Side-chain replacements in a minibinder against an Elusimicrobiota acyltransferase

The starting design was a 65-residue minibinder that laid two helices and a C-terminal loop against a phospholipid/glycerol acyltransferase domain-containing protein from unclassified Elusimicrobiota.

Target sequence: MFAAYLRLNFRLRGREVSGLENLPETGAVIVAANHVSLVDPPFIGSTMELVRHTRYLAKGELFRLPVAGWVLRRWGVIPVDRARGDVGAVRRAVSVLRQEGCILVFPEGTRSRGGVPGRPKSGVSLLARESGACVVPARVWDTDRWLGPGKMRLRFGRPFRYDEDGSREGDRRFAERVMREIFSLQAGA

Starting binder: MSYEERVAEYGRIFEAVRAEIKRKGASQDDFEEWASLFMAPLMRFGVLHAQEERRRGRNVPFPWE

Backbone model:
Amino acid sequence: MFAAYLRLNFRLRGREVSGLENLPETGAVIVAANHVSLVDPPFIGSTMELVRHTRYLAKGELFRLPVAGWVLRRWGVIPVDRARGDVGAVRRAVSVLRQEGCILVFPEGTRSRGGVPGRPKSGVSLLARESGACVVPARVWDTDRWLGPGKMRLRFGRPFRYDEDGSREGDRRFAERVMREIFSLQAGA
Amino acid sequence: MSYEERVAEYGRIFEAVRAEIKRKGASQDDFEEWASLFMAPLMRFGVLHAQEERRRGRNVPFPWE
């Protein structure tokens, strides 16, 4: 069972976390992380719960299933419709942030393979710009190995804010900065 | 509700969703994405429980311990 896989992986692999003090306890926060495994949302999210509650994004199709969708709505998961670049998802996410909430996003949009950075999506820039939230970069390592040697690692970096001009090109530059901040984080020794 | 009762409830919910996804012909990727997100509330419950018990002086492990 997939849930058993996640629980077993957490219990057997161990974990190493650094930089959690960089996650603000209050205020509008976007945590932007790389994504290599389905373990990443519960790994990052449960760590963040030591500091504050975190909201997630999920594709709209899951919300159309009666039971699965009901569960996601009860959890406050934010639906995203990927077909049209989803203005509605951005508005919902900005609304959460304007209520001084915290959300976890993966700027690559998909899981990367072999730890190679994917191309960033500008959605993180739009969220940061429209909400005024700070962005906390986060990086995970080794979450894509089933029962492998070594610990799963997570590091949070220093917060920063949208610092471009609001143009389409500015949003692109900011998304690229977010990726650079994520991938400049180094694992501990 | 006790910790054990809440875990059992999450188990029932998980199985109900698994059955729904299979019956409706949703993809394995859809189920895995949903399951990844569903683990967050279980982990959150475990974190909050451990924090509260530690405030009371008990060394209850976090979910990853």

All structures and effects described here came from computation, and none was measured experimentally.

Helix 1 ran along target residues 65 to 68, where the binder's Glu20 hydrogen-bonded to the backbone. Helix 2 supplied most of the interface, setting Trp34, Leu37, Met39 and Met43 against largely hydrophobic surface between two salt bridges, Asp30 to target Lys59 and Arg44 to target Glu49. In the loop, Phe62 and Trp64 covered target Leu50. Residues below belong to the binder unless assigned to the target.

1. E15R left predicted binding essentially unchanged. Neither side chain at this helix 1 position made a lasting contact with the target, which probably explains why reversing the charge mattered so little. The starting design remained the current lead.

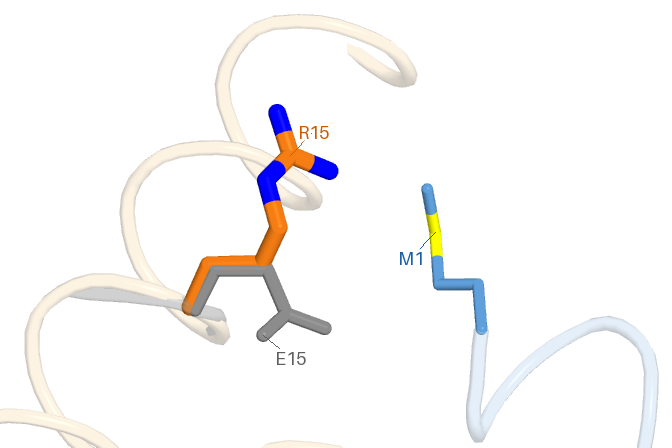
E15R near target Met1, with the old side chain in gray, the new one in orange and the target residue in blue. In every panel, a dashed line is a polar contact in that particular model; only those that persist from model to model count as bonds in the text.

2. I21M/L42F improved the modelled interface and became the current lead. In helix 1, Ile21 had only grazed target Leu65, whereas the longer, more flexible methionine settled against it. In helix 2, Phe42 brushed target Arg7 where leucine had found no stable partner. The added hydrophobic packing at 21 looked the likelier cause, but this mutant alone could not separate the two.

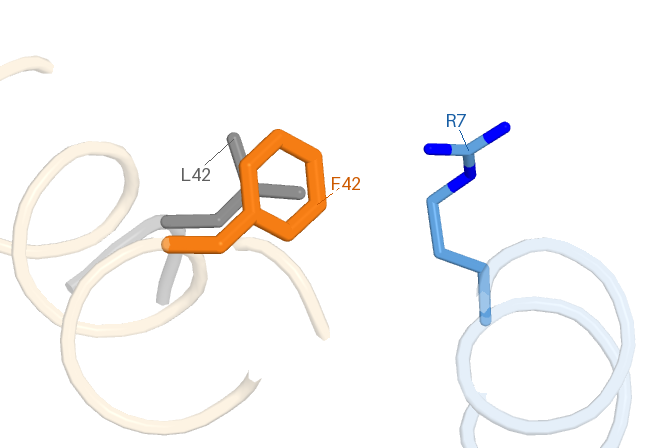
L42F beside target Arg7.

3. Q51F was predicted to weaken binding. Gln51, late in helix 2, had lain at the edge of target Glu49 and Leu50. The phenylalanine rested more fully on that leucine, but Val47 lost target Ser46. These small changes did not clearly account for the decline.

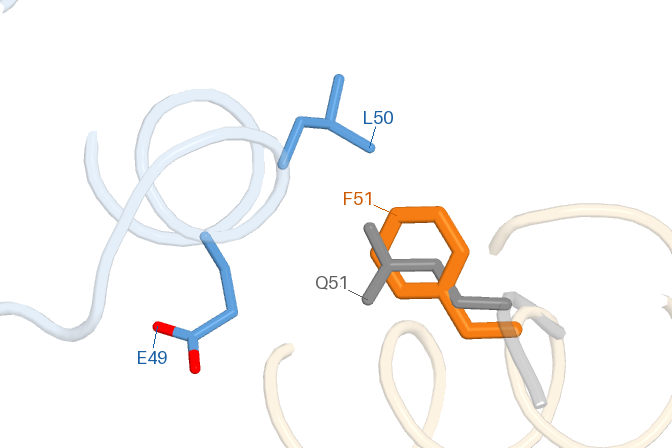
Q51F with target Glu49 and Leu50.

4. With F14V/E20F, the modelled interface deteriorated sharply. Glu20 had hydrogen-bonded to the backbone of target Val67 and Ala68, near the start of a helix, where exposed amides welcome an acceptor. Phenylalanine stayed against target Pro66 and Val67 but could make neither bond, and it let go of target Leu65. At 14, the smaller valine met target Ala3 instead of Phe2. The lost hydrogen bonds were a plausible cause, although either replacement could have contributed.

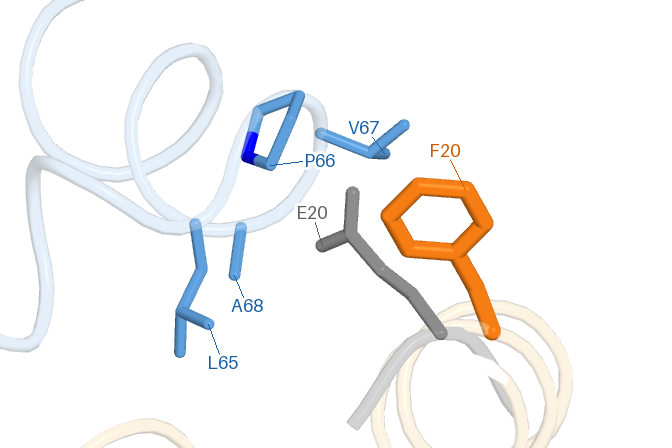
E20F with target Leu65, Pro66, Val67 and Ala68.

5. E33K weakened predicted binding. Glu33, in helix 2, had lain against target Lys59 and Leu62. The replacement gave up that packing and put a positive charge close to the target's lysine, so repulsion was the natural explanation.

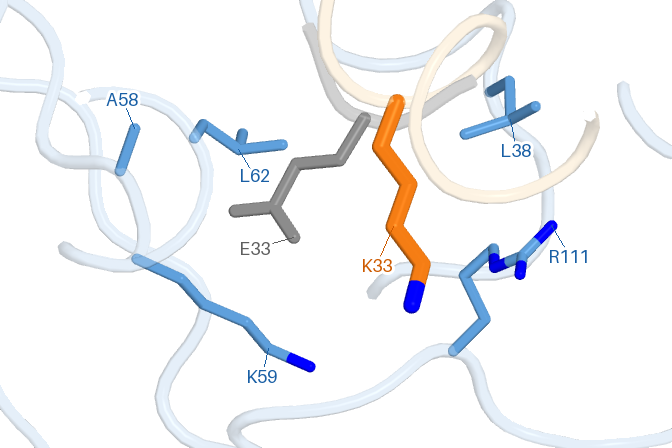
E33K among target Leu38, Ala58, Lys59, Leu62 and Arg111.

6. The modelled interface deteriorated with W34Y/A35V. From helix 2, Trp34 had spanned target Leu62, Ala68, Val71 and Leu72 and hydrogen-bonded to the backbone of that alanine. Tyrosine retained only target Leu72, while Val35 gained a contact with target Phe2. Poorer coverage of the hydrophobic patch may have outweighed that gain, though the valine could itself have been unfavorable in a helix.

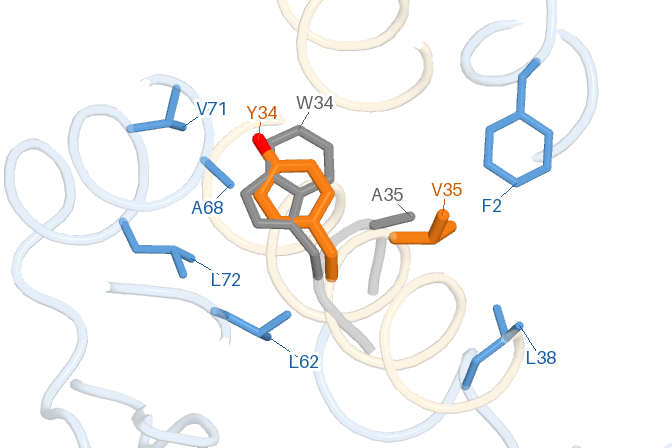
W34Y/A35V with target Phe2, Leu38, Leu62, Ala68, Val71 and Leu72.

7. V47H/L48P was predicted to weaken binding, and the binder shifted on the target. Val47 had sat on target Ser46 and Glu49, with Leu48 on the same glutamate. His47 instead reached target Arg15, Thr47 and Leu50, hydrogen-bonding to the threonine, while Pro48 made little contact. Farther away, Tyr10 and Ile13 lost target Trp75 and Val71, respectively. Proline may have distorted helix 2, but the bulkier histidine could also have displaced it.

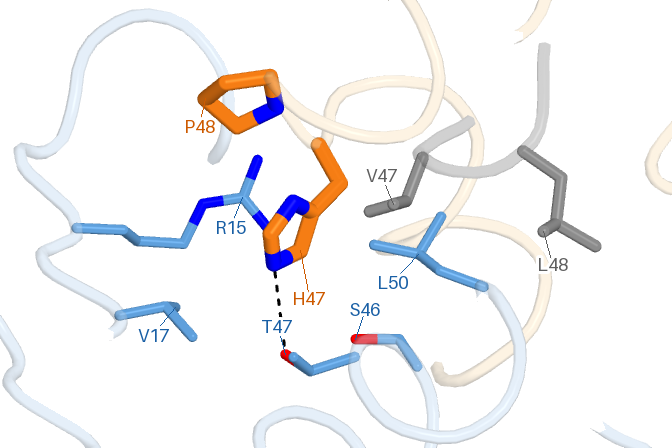
V47H/L48P, with the old binder laid onto the new pose, beside target Arg15, Val17, Ser46, Thr47 and Leu50.

8. R18N/L48V made no appreciable difference to the modelled interface. Position 18, in helix 1, held no lasting contact before or after, and the shorter Val48 drew back from target Glu49. Met21 lost target Leu65 and Trp34 lost its backbone hydrogen bond, perhaps offset by new packing on target Leu72 and Trp75. The current lead was still I21M/L42F.

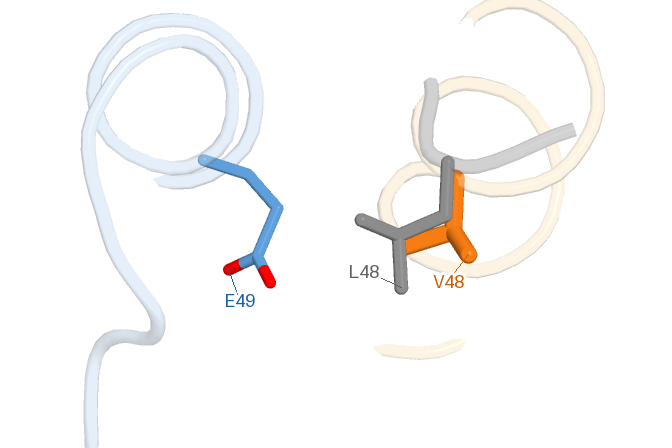
L48V beside target Glu49.

9. P41D was predicted to strengthen binding greatly and was carried into the current lead. Pro41, in the middle of helix 2, had rested on target Trp75. Aspartate kept that contact and added a hydrogen bond to the tryptophan. The neighbors rearranged too: Trp34 reached target Trp75 as Tyr10 left it, and Leu37 exchanged target Ala58 for Leu72 and Val77. Proline lacks the amide hydrogen that a regular helix needs, so the gain could have come from a better helix as well as from the new bond.

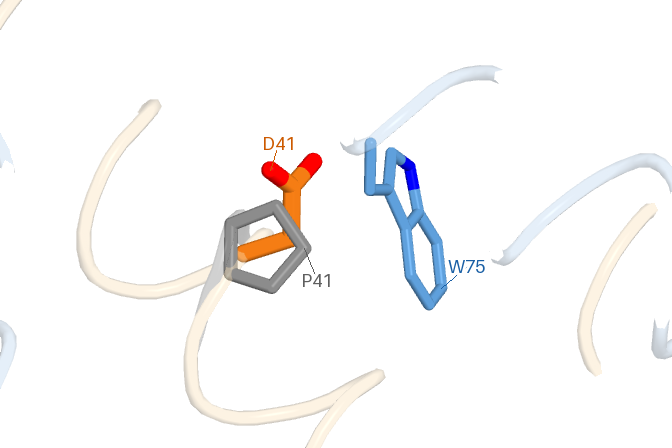
P41D beside target Trp75.

10. Q51F, now on the Asp41 background, left predicted binding about level. Phenylalanine again turned a glancing contact with target Leu50 into a fuller one. In neither background did that extra hydrophobic contact bring a benefit, and Gln51 stayed.

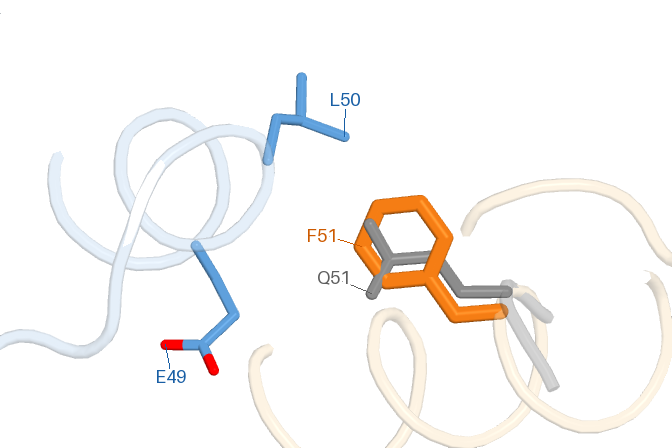
Q51F next to target Glu49 and Leu50.

11. The modelled interface held steady with D41E/V47I, which was not kept. Ile47 added target Ser46 to the existing contact with Glu49. Glu41 still lay against target Trp75 but made no hydrogen bond to it. Unless the isoleucine compensated, this suggested that removing proline had mattered more than forming that bond.

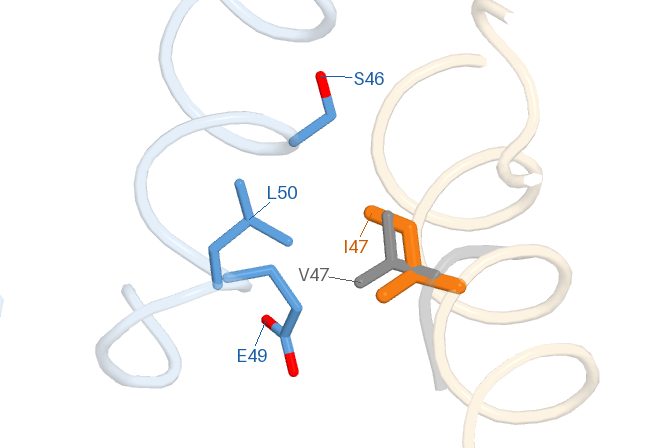
V47I with target Ser46, Glu49 and Leu50.

12. F42M/L48F was predicted neither to strengthen nor to weaken binding, leaving the current lead in place. Methionine took over the phenylalanine's contact with target Ala3, while Phe48 only skimmed target Glu49, where leucine had fitted closely. An aromatic ring presumably had little to offer that acidic neighbor.

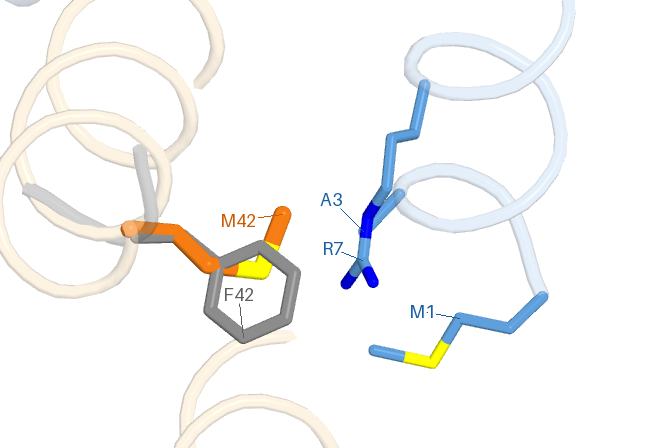
F42M with target Met1, Ala3 and Arg7.

13. F42L, a return to the starting residue, had no clear effect on predicted binding. Leucine met target Ala3 just as phenylalanine had. This pointed to Met21 as the useful half of mutant 2, with the caveat that the background had since changed. The current lead retained Phe42.

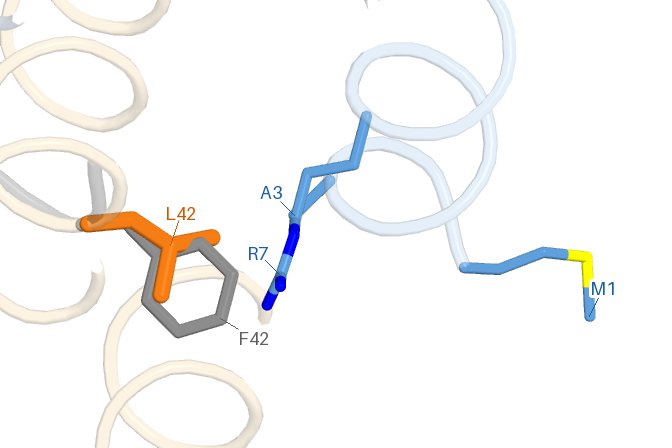
F42L with target Met1, Ala3 and Arg7.

14. Y10V/E65M caused the modelled interface to deteriorate. In helix 1, Tyr10 had been only just within reach of target Trp75, and valine was similarly marginal against target Ala3. At the C terminus, residue 65 kept its backbone hydrogen bond to target Arg11. Ala35 lost target Phe2, but that had also happened in neutral mutants, so the contacts left this result unexplained.

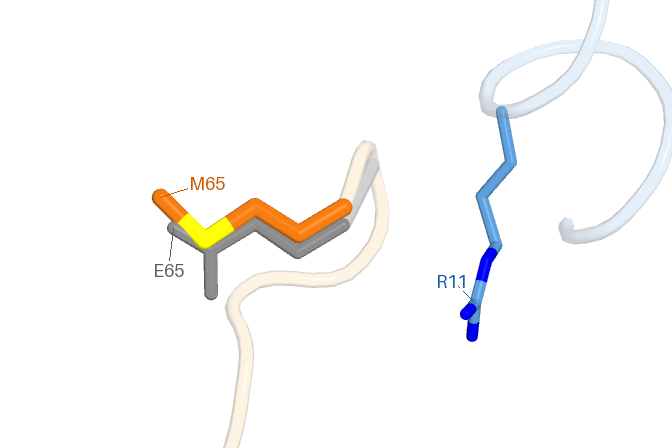
E65M beside target Arg11.

15. Predicted binding was much the same with G11L/M39V, and neither replacement was adopted. Gly11 had grazed target Met1, and leucine found no steady partner there. In helix 2, Val39 kept target Leu6 and Pro42 but fell short of target Phe2, which methionine had reached. A smaller hydrophobic side chain apparently sufficed.

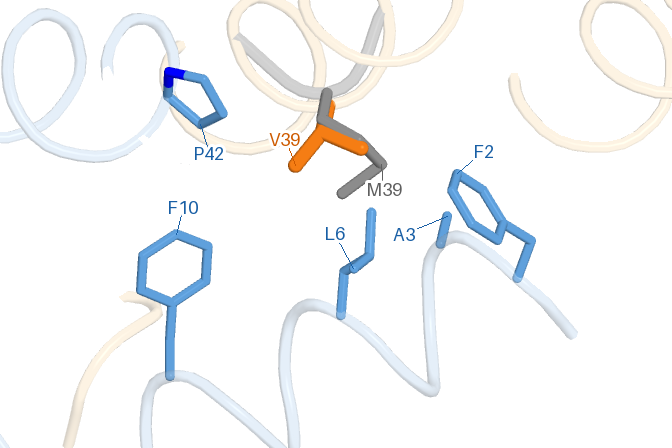
M39V among target Phe2, Ala3, Leu6, Phe10 and Pro42.

16. E20Q/D30N gave a modelled interface on a par with the current lead, without displacing it. Gln20 preserved both backbone hydrogen bonds to target Val67 and Ala68, suggesting that this site needed an acceptor more than a charge. Asp30 had formed a salt bridge with target Lys59 while sitting close to the like-charged target Glu61. Neutral Asn30 hydrogen-bonded to both, plausibly giving up an attraction and a repulsion together.

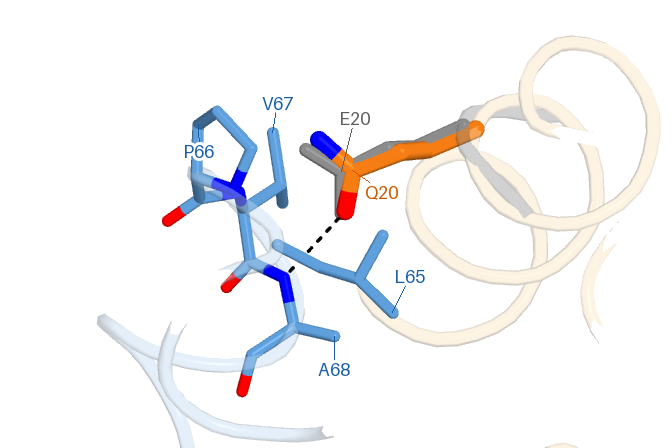
E20Q with target Leu65, Pro66, Val67 and Ala68.

17. W34F/D41S produced no real change in predicted binding and was set aside. Phe34 lost the hydrogen bond to target Ala68 but covered target Val71, Leu72 and Trp75, more than tyrosine had managed in the earlier background. Ser41 kept both the packing and the hydrogen bond with target Trp75, so a negative charge at 41 seemed dispensable.

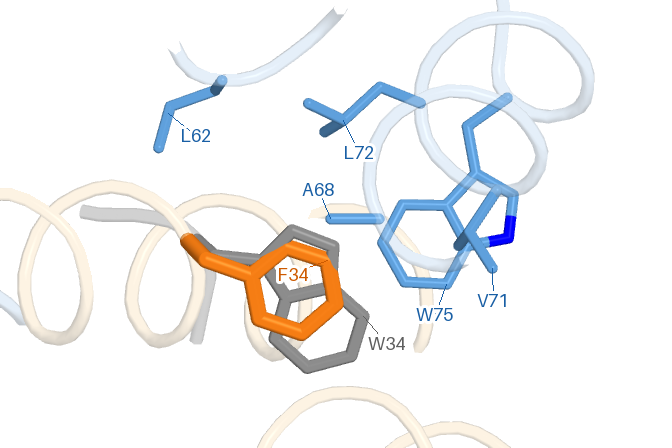
W34F with target Leu62, Ala68, Val71, Leu72 and Trp75.

18. With D30M/M43H, the modelled interface neither improved nor deteriorated. Met30 lay across target Glu61, Leu62 and Leu65, and Glu33 took over the salt bridge to target Lys59, which may have cushioned the loss of aspartate. His43 kept methionine's contact with target Phe10 and exchanged target Ser46 for Leu6. Neither replacement was carried forward.

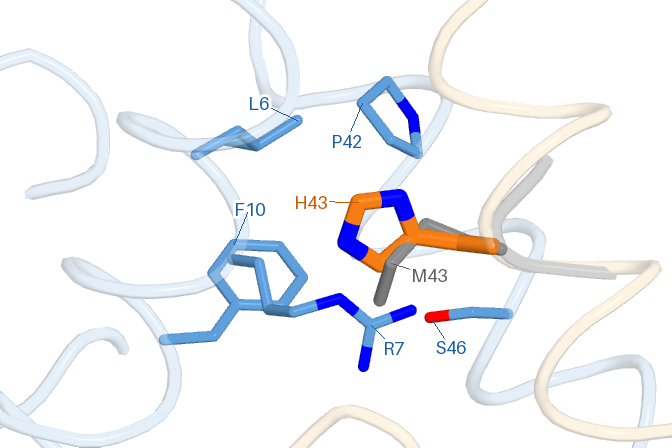
M43H among target Leu6, Arg7, Phe10, Pro42 and Ser46.

The best design overall was mutant 9, carrying I21M/L42F/P41D. It was predicted to bind far better than the starting design, and its interface was modelled with confidence.

Final binder: MSYEERVAEYGRIFEAVRAEMKRKGASQDDFEEWASLFMADFMRFGVLHAQEERRRGRNVPFPWE

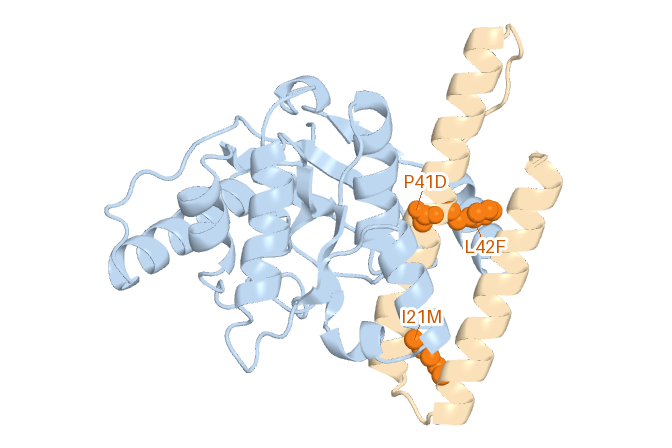
The final complex, with the target in pale blue, the binder in pale orange and the side chains that differ from the start as orange spheres.

Against this target, the predictions favored a proline-free helix 2 with a largely hydrophobic binding face. The clearest gain came at position 41, opposite target Trp75, where aspartate served well and glutamate or serine did comparably in double mutants. Around it, the favored designs placed tryptophan or phenylalanine at 34 and leucine at 37 against target Leu72, and a hydrophobic residue at 39 against target Leu6 and Pro42. Position 42 accepted leucine, methionine or phenylalanine. Leu37, Ser36, Arg44, Phe62 and Trp64 made contacts in both the starting and final models, but were never varied.

On helix 1, the predictions favored a hydrogen-bond acceptor at 20 for the backbone of target Val67 and Ala68, and probably methionine at 21 beside target Leu65. Near target Lys59, they preferred glutamate to lysine at 33, while position 30 was more permissive. Phenylalanine at 51 offered nothing. The models also argued against F14V/E20F, W34Y/A35V, V47H/L48P and Y10V/E65M, although in each case the evidence applied to the pair and not to either replacement alone.